The target is a putative pre-16S rRNA nuclease from Gammaproteobacteria.

Target sequence: MSDIKKYNRFLAFDYGEKRTGVATGNLTMQTTQALTVLSCHNDQPNWLDIESIINEWQVEAFVVGLPLNMDGSEQEITIKAKKFGNRLHGRFGLPLFFHDERLSSVEVKEYLFELGGYKKVCQDIDAYAAELILKSFFAENLY

Starting minibinder sequence: VPLAELPPSERRRERRRRKALARIELLLKIASLLLAGTSSKRSRANIIRKIRKHIRRTIRKAQQ

Predicted complex (target, then binder):
């Protein structure tokens, strides 16, 4: 079990093959903020964009959501999300946490899309999904 | 209080409650943004109706 309490500033990701949602947050302050959506090429976001965000927000650790099946089993996108997380850790050397979000991630994305599907703000739906991942991760570790 | 510090018999219920509150908080944040950008009375009523439906569902699941 990693020492989550050692870190305050987190960067959370809702990985997708075409788009990856990004959110930032502070564990001690219990605050989260949807940040941006990164376009992906060949299943990978632009690593320079991620590096810029890490430096701007002084990120200390990563959270990547794991879209598991309801029975806890993995699906193809789960495997890709793990690969993305491992690449984050390998490239930037920061601690990595995965957050289990069976079905709830899918349901939340559908809800967010429905509410914002006809508005300009819906372009940020993936970023809000990343924020929910981070909020849920923090909620399990409330002070 | 971290979940790990709660008695094991209470952790599952408290995890569900905390997840529900986090979902409701984000739902309300998104709803506020959509309503601020919407002037049509019918469109606002539809957004409010959907918000209420999802909040009720979220609360019911957390109470199981």
């Amino acid at each position: 079990m990693s020492d989550i309490k050692k870190y305050n500033r987190f960067l959370a990701f809702d990985y997708g093959e075409k788009r990856t949602g990004v959110a930032t947050g502070n564990l001690t302050m219990q605050t989260t903020q949807a940040l941006t959506v990164l376009s992906c090429h060949n299943d990978q976001p632009n690593w320079l964009d991620i590096e810029s965000i890490i430096n701007e927000w002084q990120v200390e650790a990563f959270v990547v959501g794991l879209p598991l099946n309801m029975d806890g089993s993995e699906q193809e996108i789960t495997i890709k999300a793990k690969k993305f997380g491992n690449r984050l850790h390998g490239r930037f050397g920061l601690p990595l946490f995965f957050h289990d979000e069976r079905l709830s991630s899918v349901e939340v994305k559908e809800y967010l899309f429905e509410l914002g599907g006809y508005k300009k703000v819906c372009q940020d739906i993936d970023a809000y999904a990343a924020e929910l991942i981070l909020k849920s991760f923090f909620a399990e570790n409330l002070y | 209080v971290p979940l790990a510090e709660l008695p094991p018999s209470e952790r599952r219920r408290e995890r569900r409650r905390r997840k529900a509150l986090a979902r409701i908080e984000l739902l309300l944040k998104i709803a506020s943004l959509l309503l601020a950008g919407t002037s049509s009375k019918r469109s606002r009523a539809n957004i409010i109706r959907k918000i209420r439906k999802h909040i009720r569902r979220t609360i019911r699941k957390a109470q199981q």

All structures and binding outcomes here are computational predictions, and none has been measured.

The first design carries V1H, at the tip of the binder's N-terminal loop, and ranks worse than the start. V1 forms backbone hydrogen bonds with the target's terminal residues, L142 and Y143, whereas the histidine variant cannot be placed reliably on the target. Backbone pairing does not require a particular side chain, so these contacts leave the result unexplained.

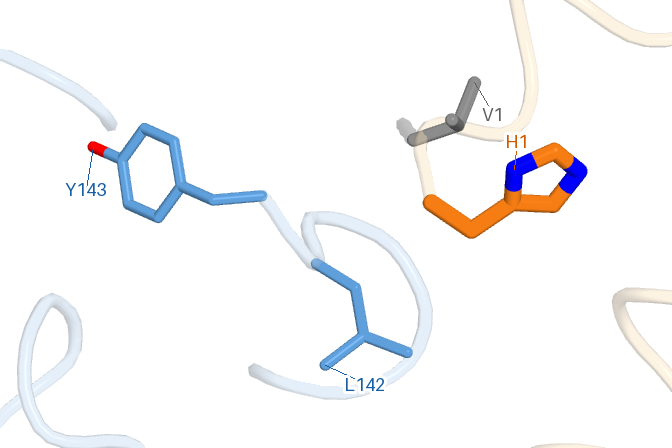
V1H laid onto the earlier design's pose, with the old side chain in gray, the new one in orange and target L142 and Y143 in blue. In every panel, a dashed line is a polar contact in that particular model; the text counts only contacts that most of the models share.

R18Q, in the binder's first helix, is predicted to weaken binding relative to the start. The arginine lies against target A139 and donates a hydrogen bond to its backbone. Glutamine is also a donor but may be too short to do the same, although the modelled complex is too uncertain to show this.

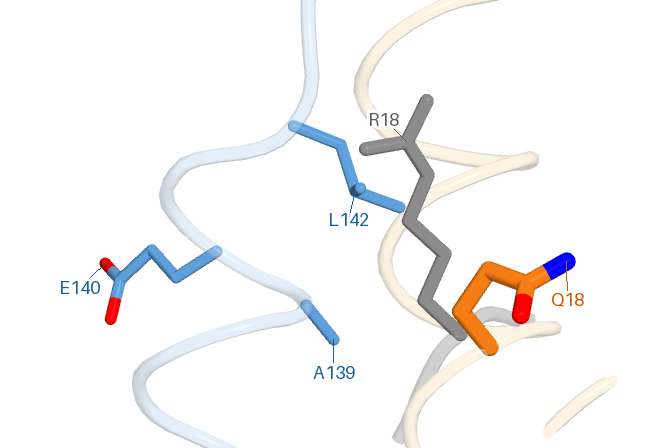
R18Q beside target A139, E140 and L142.

At the same position, R18M is disfavored by the calculation. Methionine keeps a long, flexible side chain but has no donor for the backbone of target A139. No dependable binding mode emerges, which suggests that length and flexibility cannot substitute for arginine's polar tip.

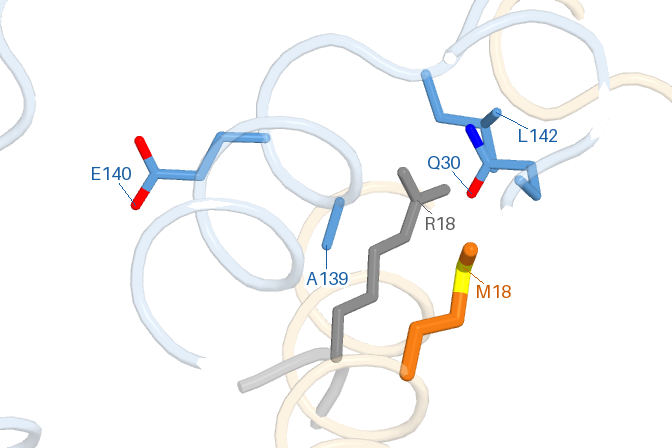
R18M with target Q30, A139, E140 and L142.

With L3F in the N-terminal loop, predicted affinity decreases from that of the start. L3 rests against target E140, and the two share a backbone hydrogen bond. A rigid ring may fit this spot less well than leucine, but the variant's position on the target is unresolved.

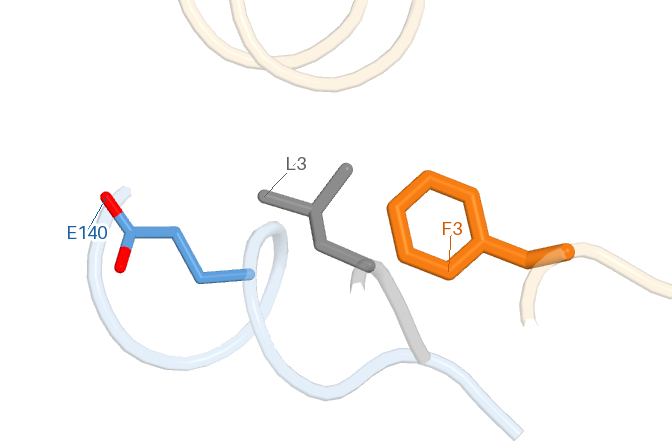
L3F laid onto the earlier design's pose, next to target E140.

The K29N design, mutated in the first helix, is expected to be a weaker binder than the start. K29 forms a salt bridge with target E131, for which asparagine has neither the charge nor the reach. Losing that pair is a plausible cause, though the prediction gives no trustworthy complex to inspect.

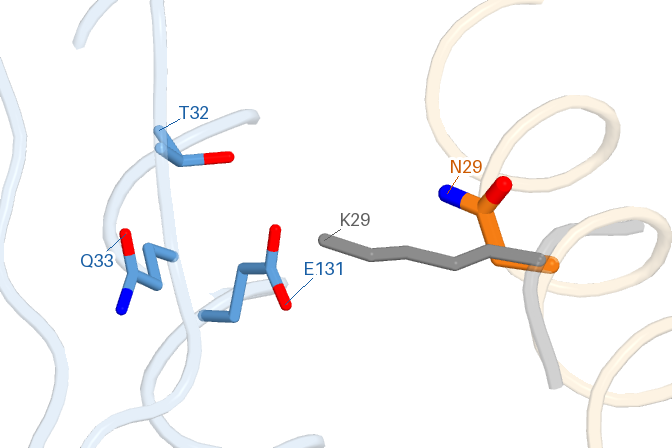
K29N superimposed on the earlier design's pose, with target T32, Q33 and E131.

R15L, earlier in the same helix, leaves predicted affinity about unchanged. The salt bridge from R15 to target E140 gives way to a nonpolar contact, and binder K19, one turn along, pairs with E140 instead. Binder L3 loses its hold on E140, and V1 its hydrogen bond to target L142. The substitute salt bridge may offset these losses. The start remains the best design so far.

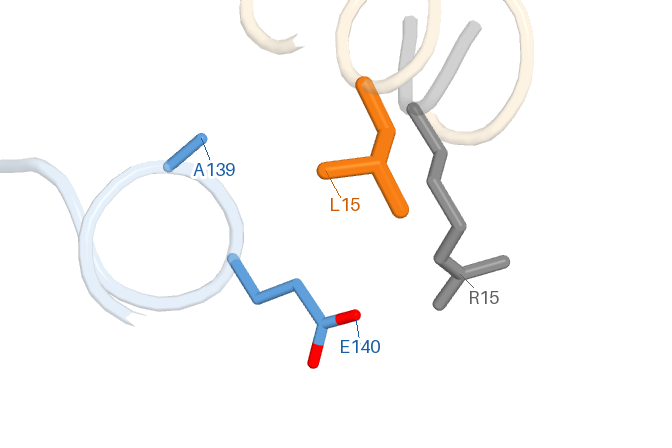
R15L near target A139 and E140.

I51T, in the second helix, is predicted to strengthen binding greatly. The isoleucine only grazes target L115, while threonine sits against target Y111 and forms a hydrogen bond with it. A small side chain with both a methyl and a hydroxyl plausibly suits a tyrosine, which is itself part nonpolar and part polar.

The first helix also adjusts, which may contribute: binder K19 bonds to the backbone of target D100, I30 reaches target Y111, and L26 exchanges target Y128 for V108. I51T is carried forward.

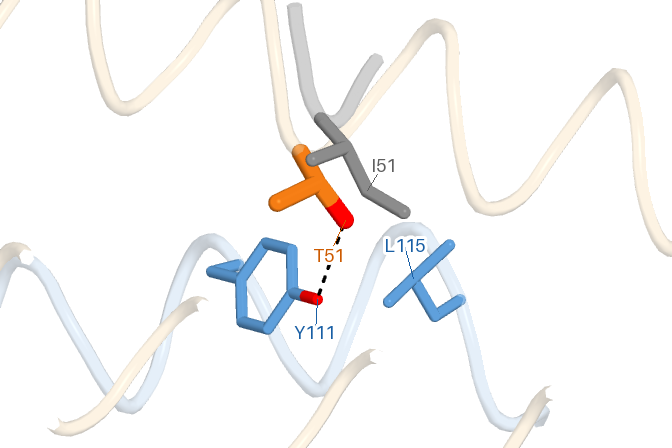
I51T with target Y111 and L115.

Adding R18L to the I51T design makes it rank worse. Leucine cannot make arginine's hydrogen bond to the backbone of target A139, and it only brushes A139 and L142. Nearby, target E140 loses both its contacts with binder L3 and its salt bridge with binder R15. New contacts elsewhere, including binder R11 against target Y143, apparently do not compensate.

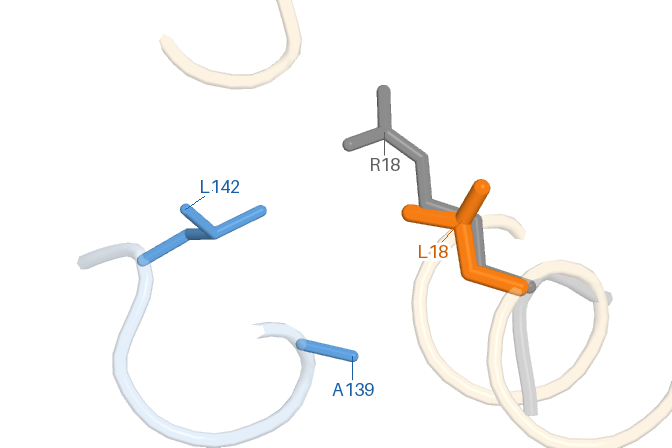
R18L with target A139 and L142, the old binder laid onto the new pose.

L26Q, in the first helix, ranks far worse than the I51T design. L26 is surrounded by target V108, E131, L132 and K135, which offer two hydrophobic side chains and the carbon stems of two charged ones. An amide would probably give up water there without finding good hydrogen-bond partners. Consistent with that, the calculation finds no convincing way to seat the variant.

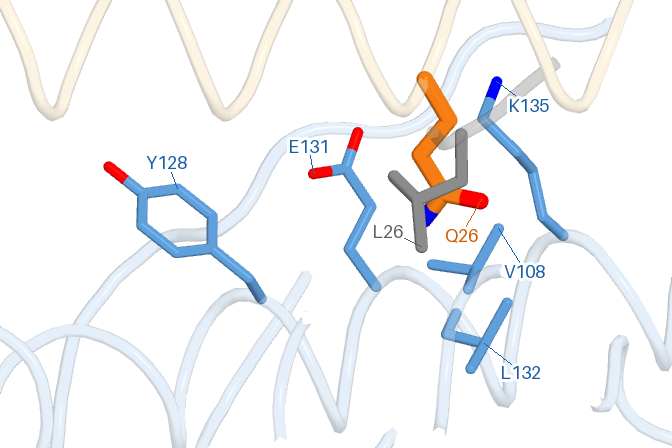
L26Q among target V108, Y128, E131, L132 and K135.

One residue along, L27Y is favored by the calculation over I51T alone. Leucine touches only target Y111, whereas tyrosine spans V108 and Y111 and adds a hydrogen bond from its backbone to Y111. The broader aromatic surface appears to cover this face of the target helix more fully. L27Y/I51T becomes the best design so far.

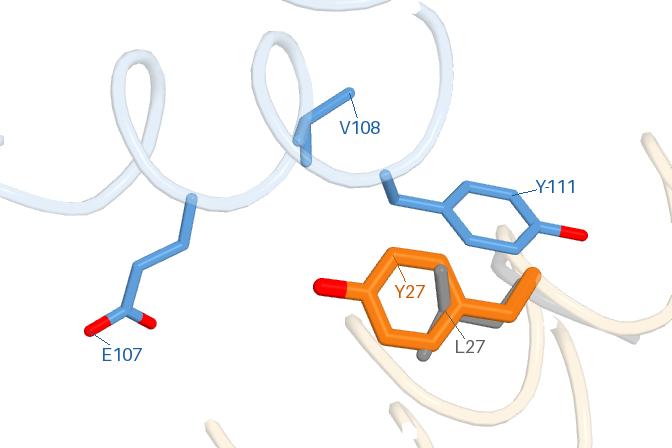
L27Y beside target E107, V108 and Y111.

When I30T is added to the first helix of L27Y/I51T, predicted affinity decreases. Isoleucine contacts target Y111, L112 and Y128, and the smaller, more polar threonine keeps only Y111. This probably leaves a hydrophobic patch underfilled, at a cost that new peripheral contacts, from binder P2 to target Y143 and binder S43 to target Y118, do not recover.

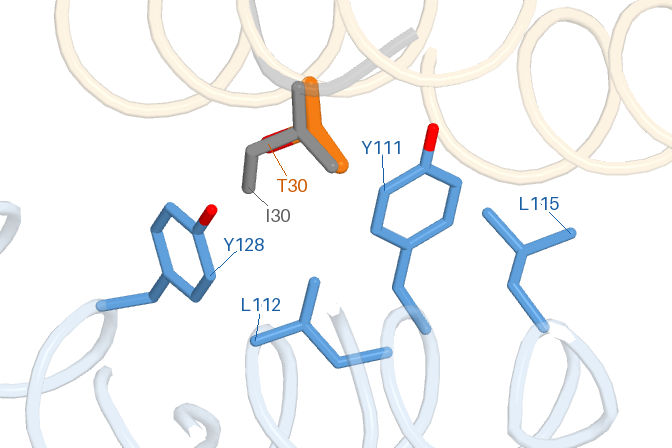
I30T with target Y111, L112, L115 and Y128.

I30F puts a larger residue at the same site and is expected to give a much weaker binder than L27Y/I51T. Phenylalanine retains target Y111, L112 and Y128 and also reaches V121, so the contacts alone do not explain the drop. The ring may be too bulky or the wrong shape for a space that isoleucine fills comfortably.

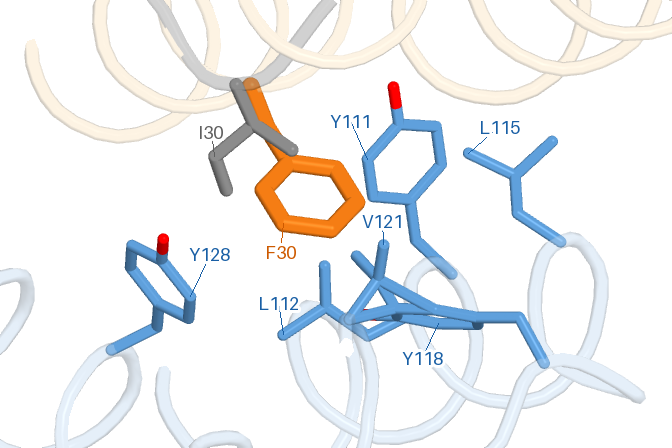
I30F among target Y111, L112, L115, Y118, V121 and Y128.

With K50I in the second helix, predicted affinity increases over L27Y/I51T. In that design the lysine contacts only target L115, while isoleucine lies across Y111, E114 and L115. A branched hydrophobic side chain seems a better match for the ring and aliphatic carbons here, even with a glutamate among them. L27Y/K50I/I51T is now the best design so far.

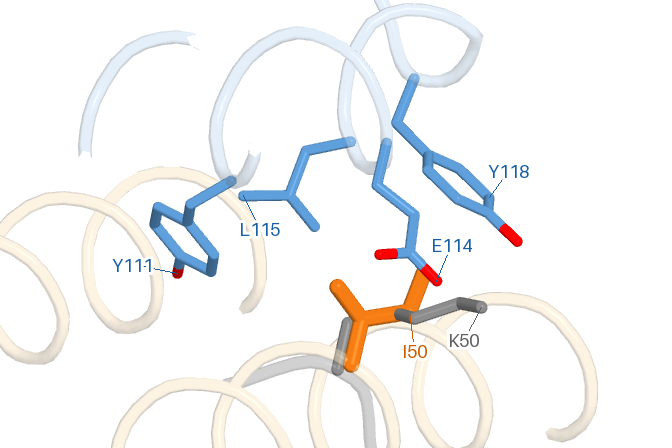
K50I with target Y111, E114, L115 and Y118.

On this triple mutant, R18A is predicted to weaken binding. Alanine hardly reaches target A139 and cannot replace the hydrogen bond to its backbone. The binder's N-terminal loop also changes partners, with P2 leaving target N141 and L3 moving from target E140 to Y143. Binder K19 gains a salt bridge to E140, but that does not appear to make up for the arginine.

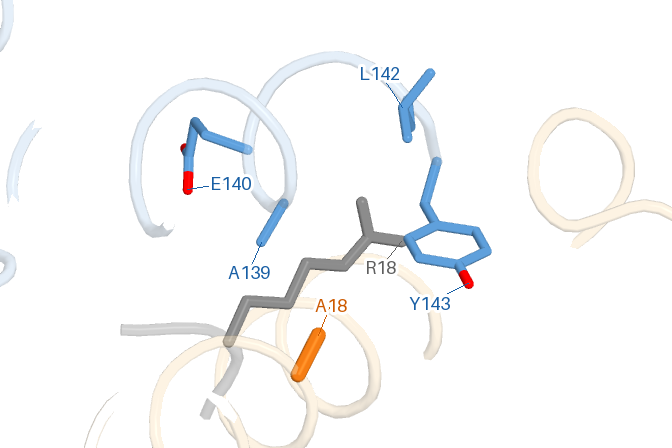
R18A near target A139, E140, L142 and Y143.

Y27R is strongly disfavored relative to the triple mutant. Arginine keeps the contact and backbone hydrogen bond with target Y111 and adds a salt bridge to target E107. However, target V108 loses contact with binder positions 27 and 23, and binder K19 no longer bonds to target D100. The likely lesson is that an extra charge pair is a poor exchange for an aromatic ring over a nonpolar patch.

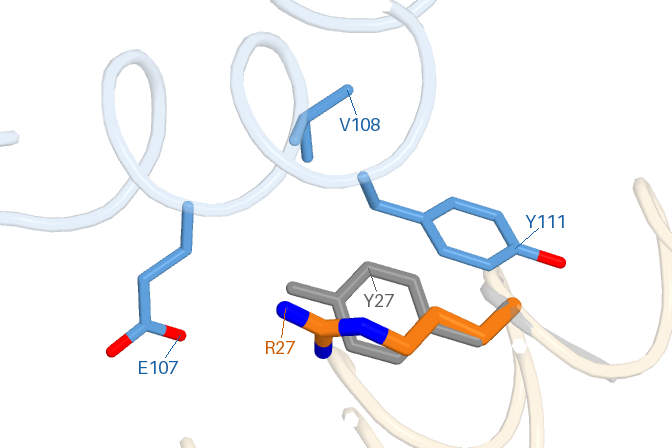
Y27R beside target E107, V108 and Y111.

The E5L design, mutated in the N-terminal loop, ranks about level with the best design so far. Neither glutamate nor leucine makes a persistent contact with the target, which probably explains why the change in charge matters so little. Binder H54 gains a contact with target E110 and binder P2 loses one with target N141. The mutation is not kept.

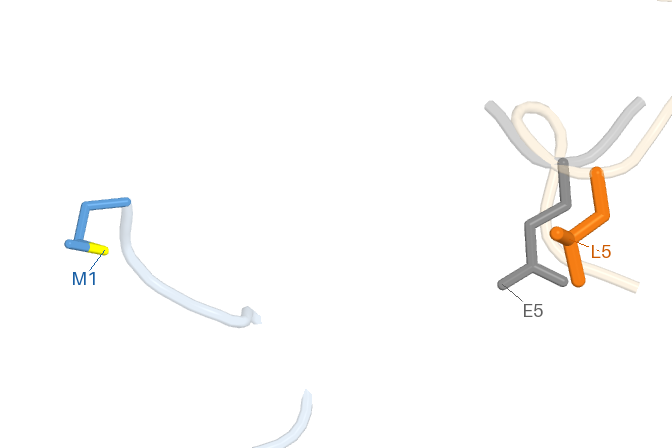
E5L shown with target M1.

V1H, this time on the triple mutant, has no appreciable effect on predicted binding. Histidine keeps the backbone hydrogen bond with target L142 and loses the one with Y143. The same mutation is disfavored in the starting design, so the added contacts around target Y111 may make the complex less dependent on the binder's tip. V1 stays.

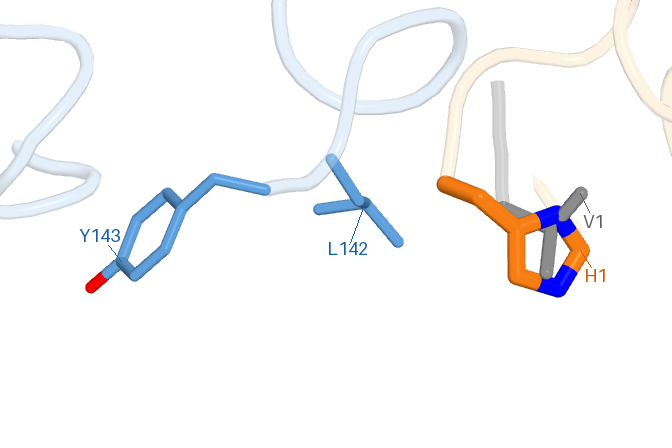
V1H with target L142 and Y143.

Y27F removes the tyrosine hydroxyl and ranks about the same as the triple mutant. Phenylalanine covers target V108 and Y111 and preserves the backbone hydrogen bond to Y111, although binder R23 slips off V108. Set beside the leucine and arginine variants, this points to the aromatic ring as the useful feature and the hydroxyl as dispensable. Y27 is retained.

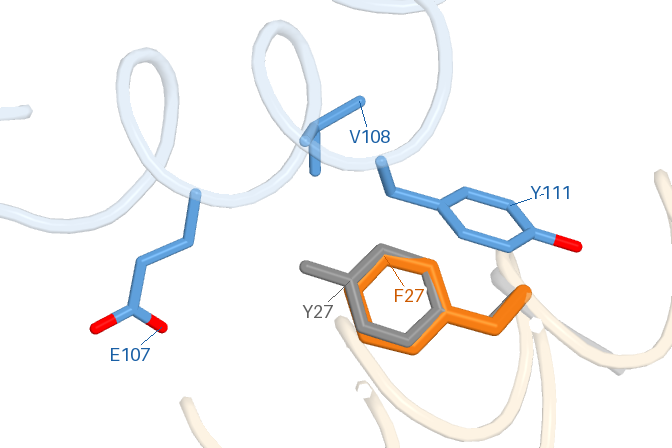
Y27F next to target E107, V108 and Y111.

R18V is expected to make the triple mutant a weaker binder. Valine still sits against target A139 but makes no hydrogen bond to its backbone, and binder L3 lets go of target E140, as it does with leucine or alanine at position 18. R15L loses those L3 contacts without a predicted penalty, albeit in the starting design, so the missing arginine hydrogen bond is the likelier common cause.

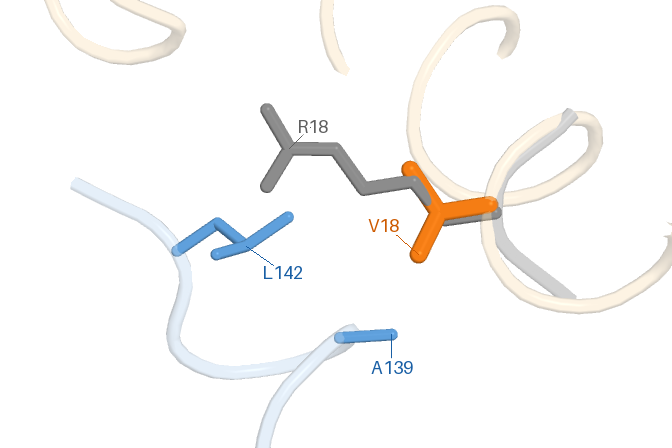
R18V with target A139 and L142, the old binder superimposed on the new pose.

The best design overall is L27Y/K50I/I51T, which ranks far better than the start and has a confidently predicted interface.

Its sequence is: VPLAELPPSERRRERRRRKALARIELYLKIASLLLAGTSSKRSRANIIRITRKHIRRTIRKAQQ

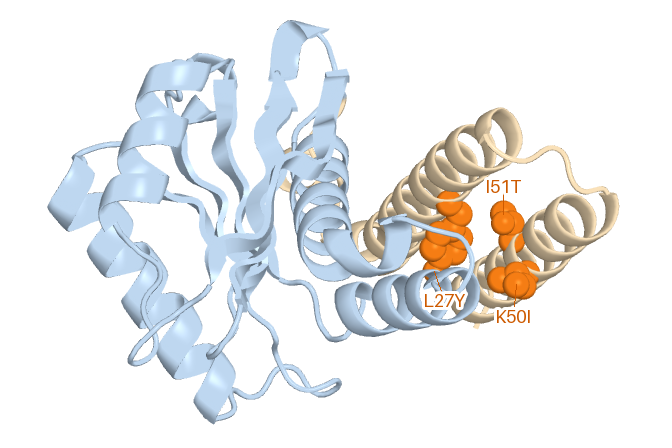
The whole final complex, with the target in pale blue, the binder in pale orange and the side chains that differ from the start as orange spheres.

The predictions favor a binder that covers the target's nonpolar surface at V108, Y111, L112, L115, Y128 and L132, especially Y111, which all three retained mutations touch. On the binder, that means an aromatic ring at 27, either tyrosine or phenylalanine, a branched hydrophobic residue such as isoleucine at 50, and a small hydrogen-bonding residue such as threonine at 51. Leucine at 26 and isoleucine at 30 complete this core with medium-sized aliphatic side chains.

Around the core, the calculation prefers arginine at binder position 18, bonded to the backbone of target A139, over every replacement tried, and it prefers lysine to asparagine at 29, opposite target E131. Binder R23, K53, R57 and K61 form modelled salt bridges with the target's acidic row of E107, E110 and E114, though no mutation tests them. Binder positions 5 and 15 each tolerate leucine, and position 1 tolerates histidine once the three retained mutations are present.

The predictions argue against a polar residue at binder position 26 or 30, phenylalanine at 3 or 30, and arginine in place of the ring at 27. An added contact or salt bridge is not enough to raise predicted affinity at this site, where the size and polarity of each core side chain appear to matter more.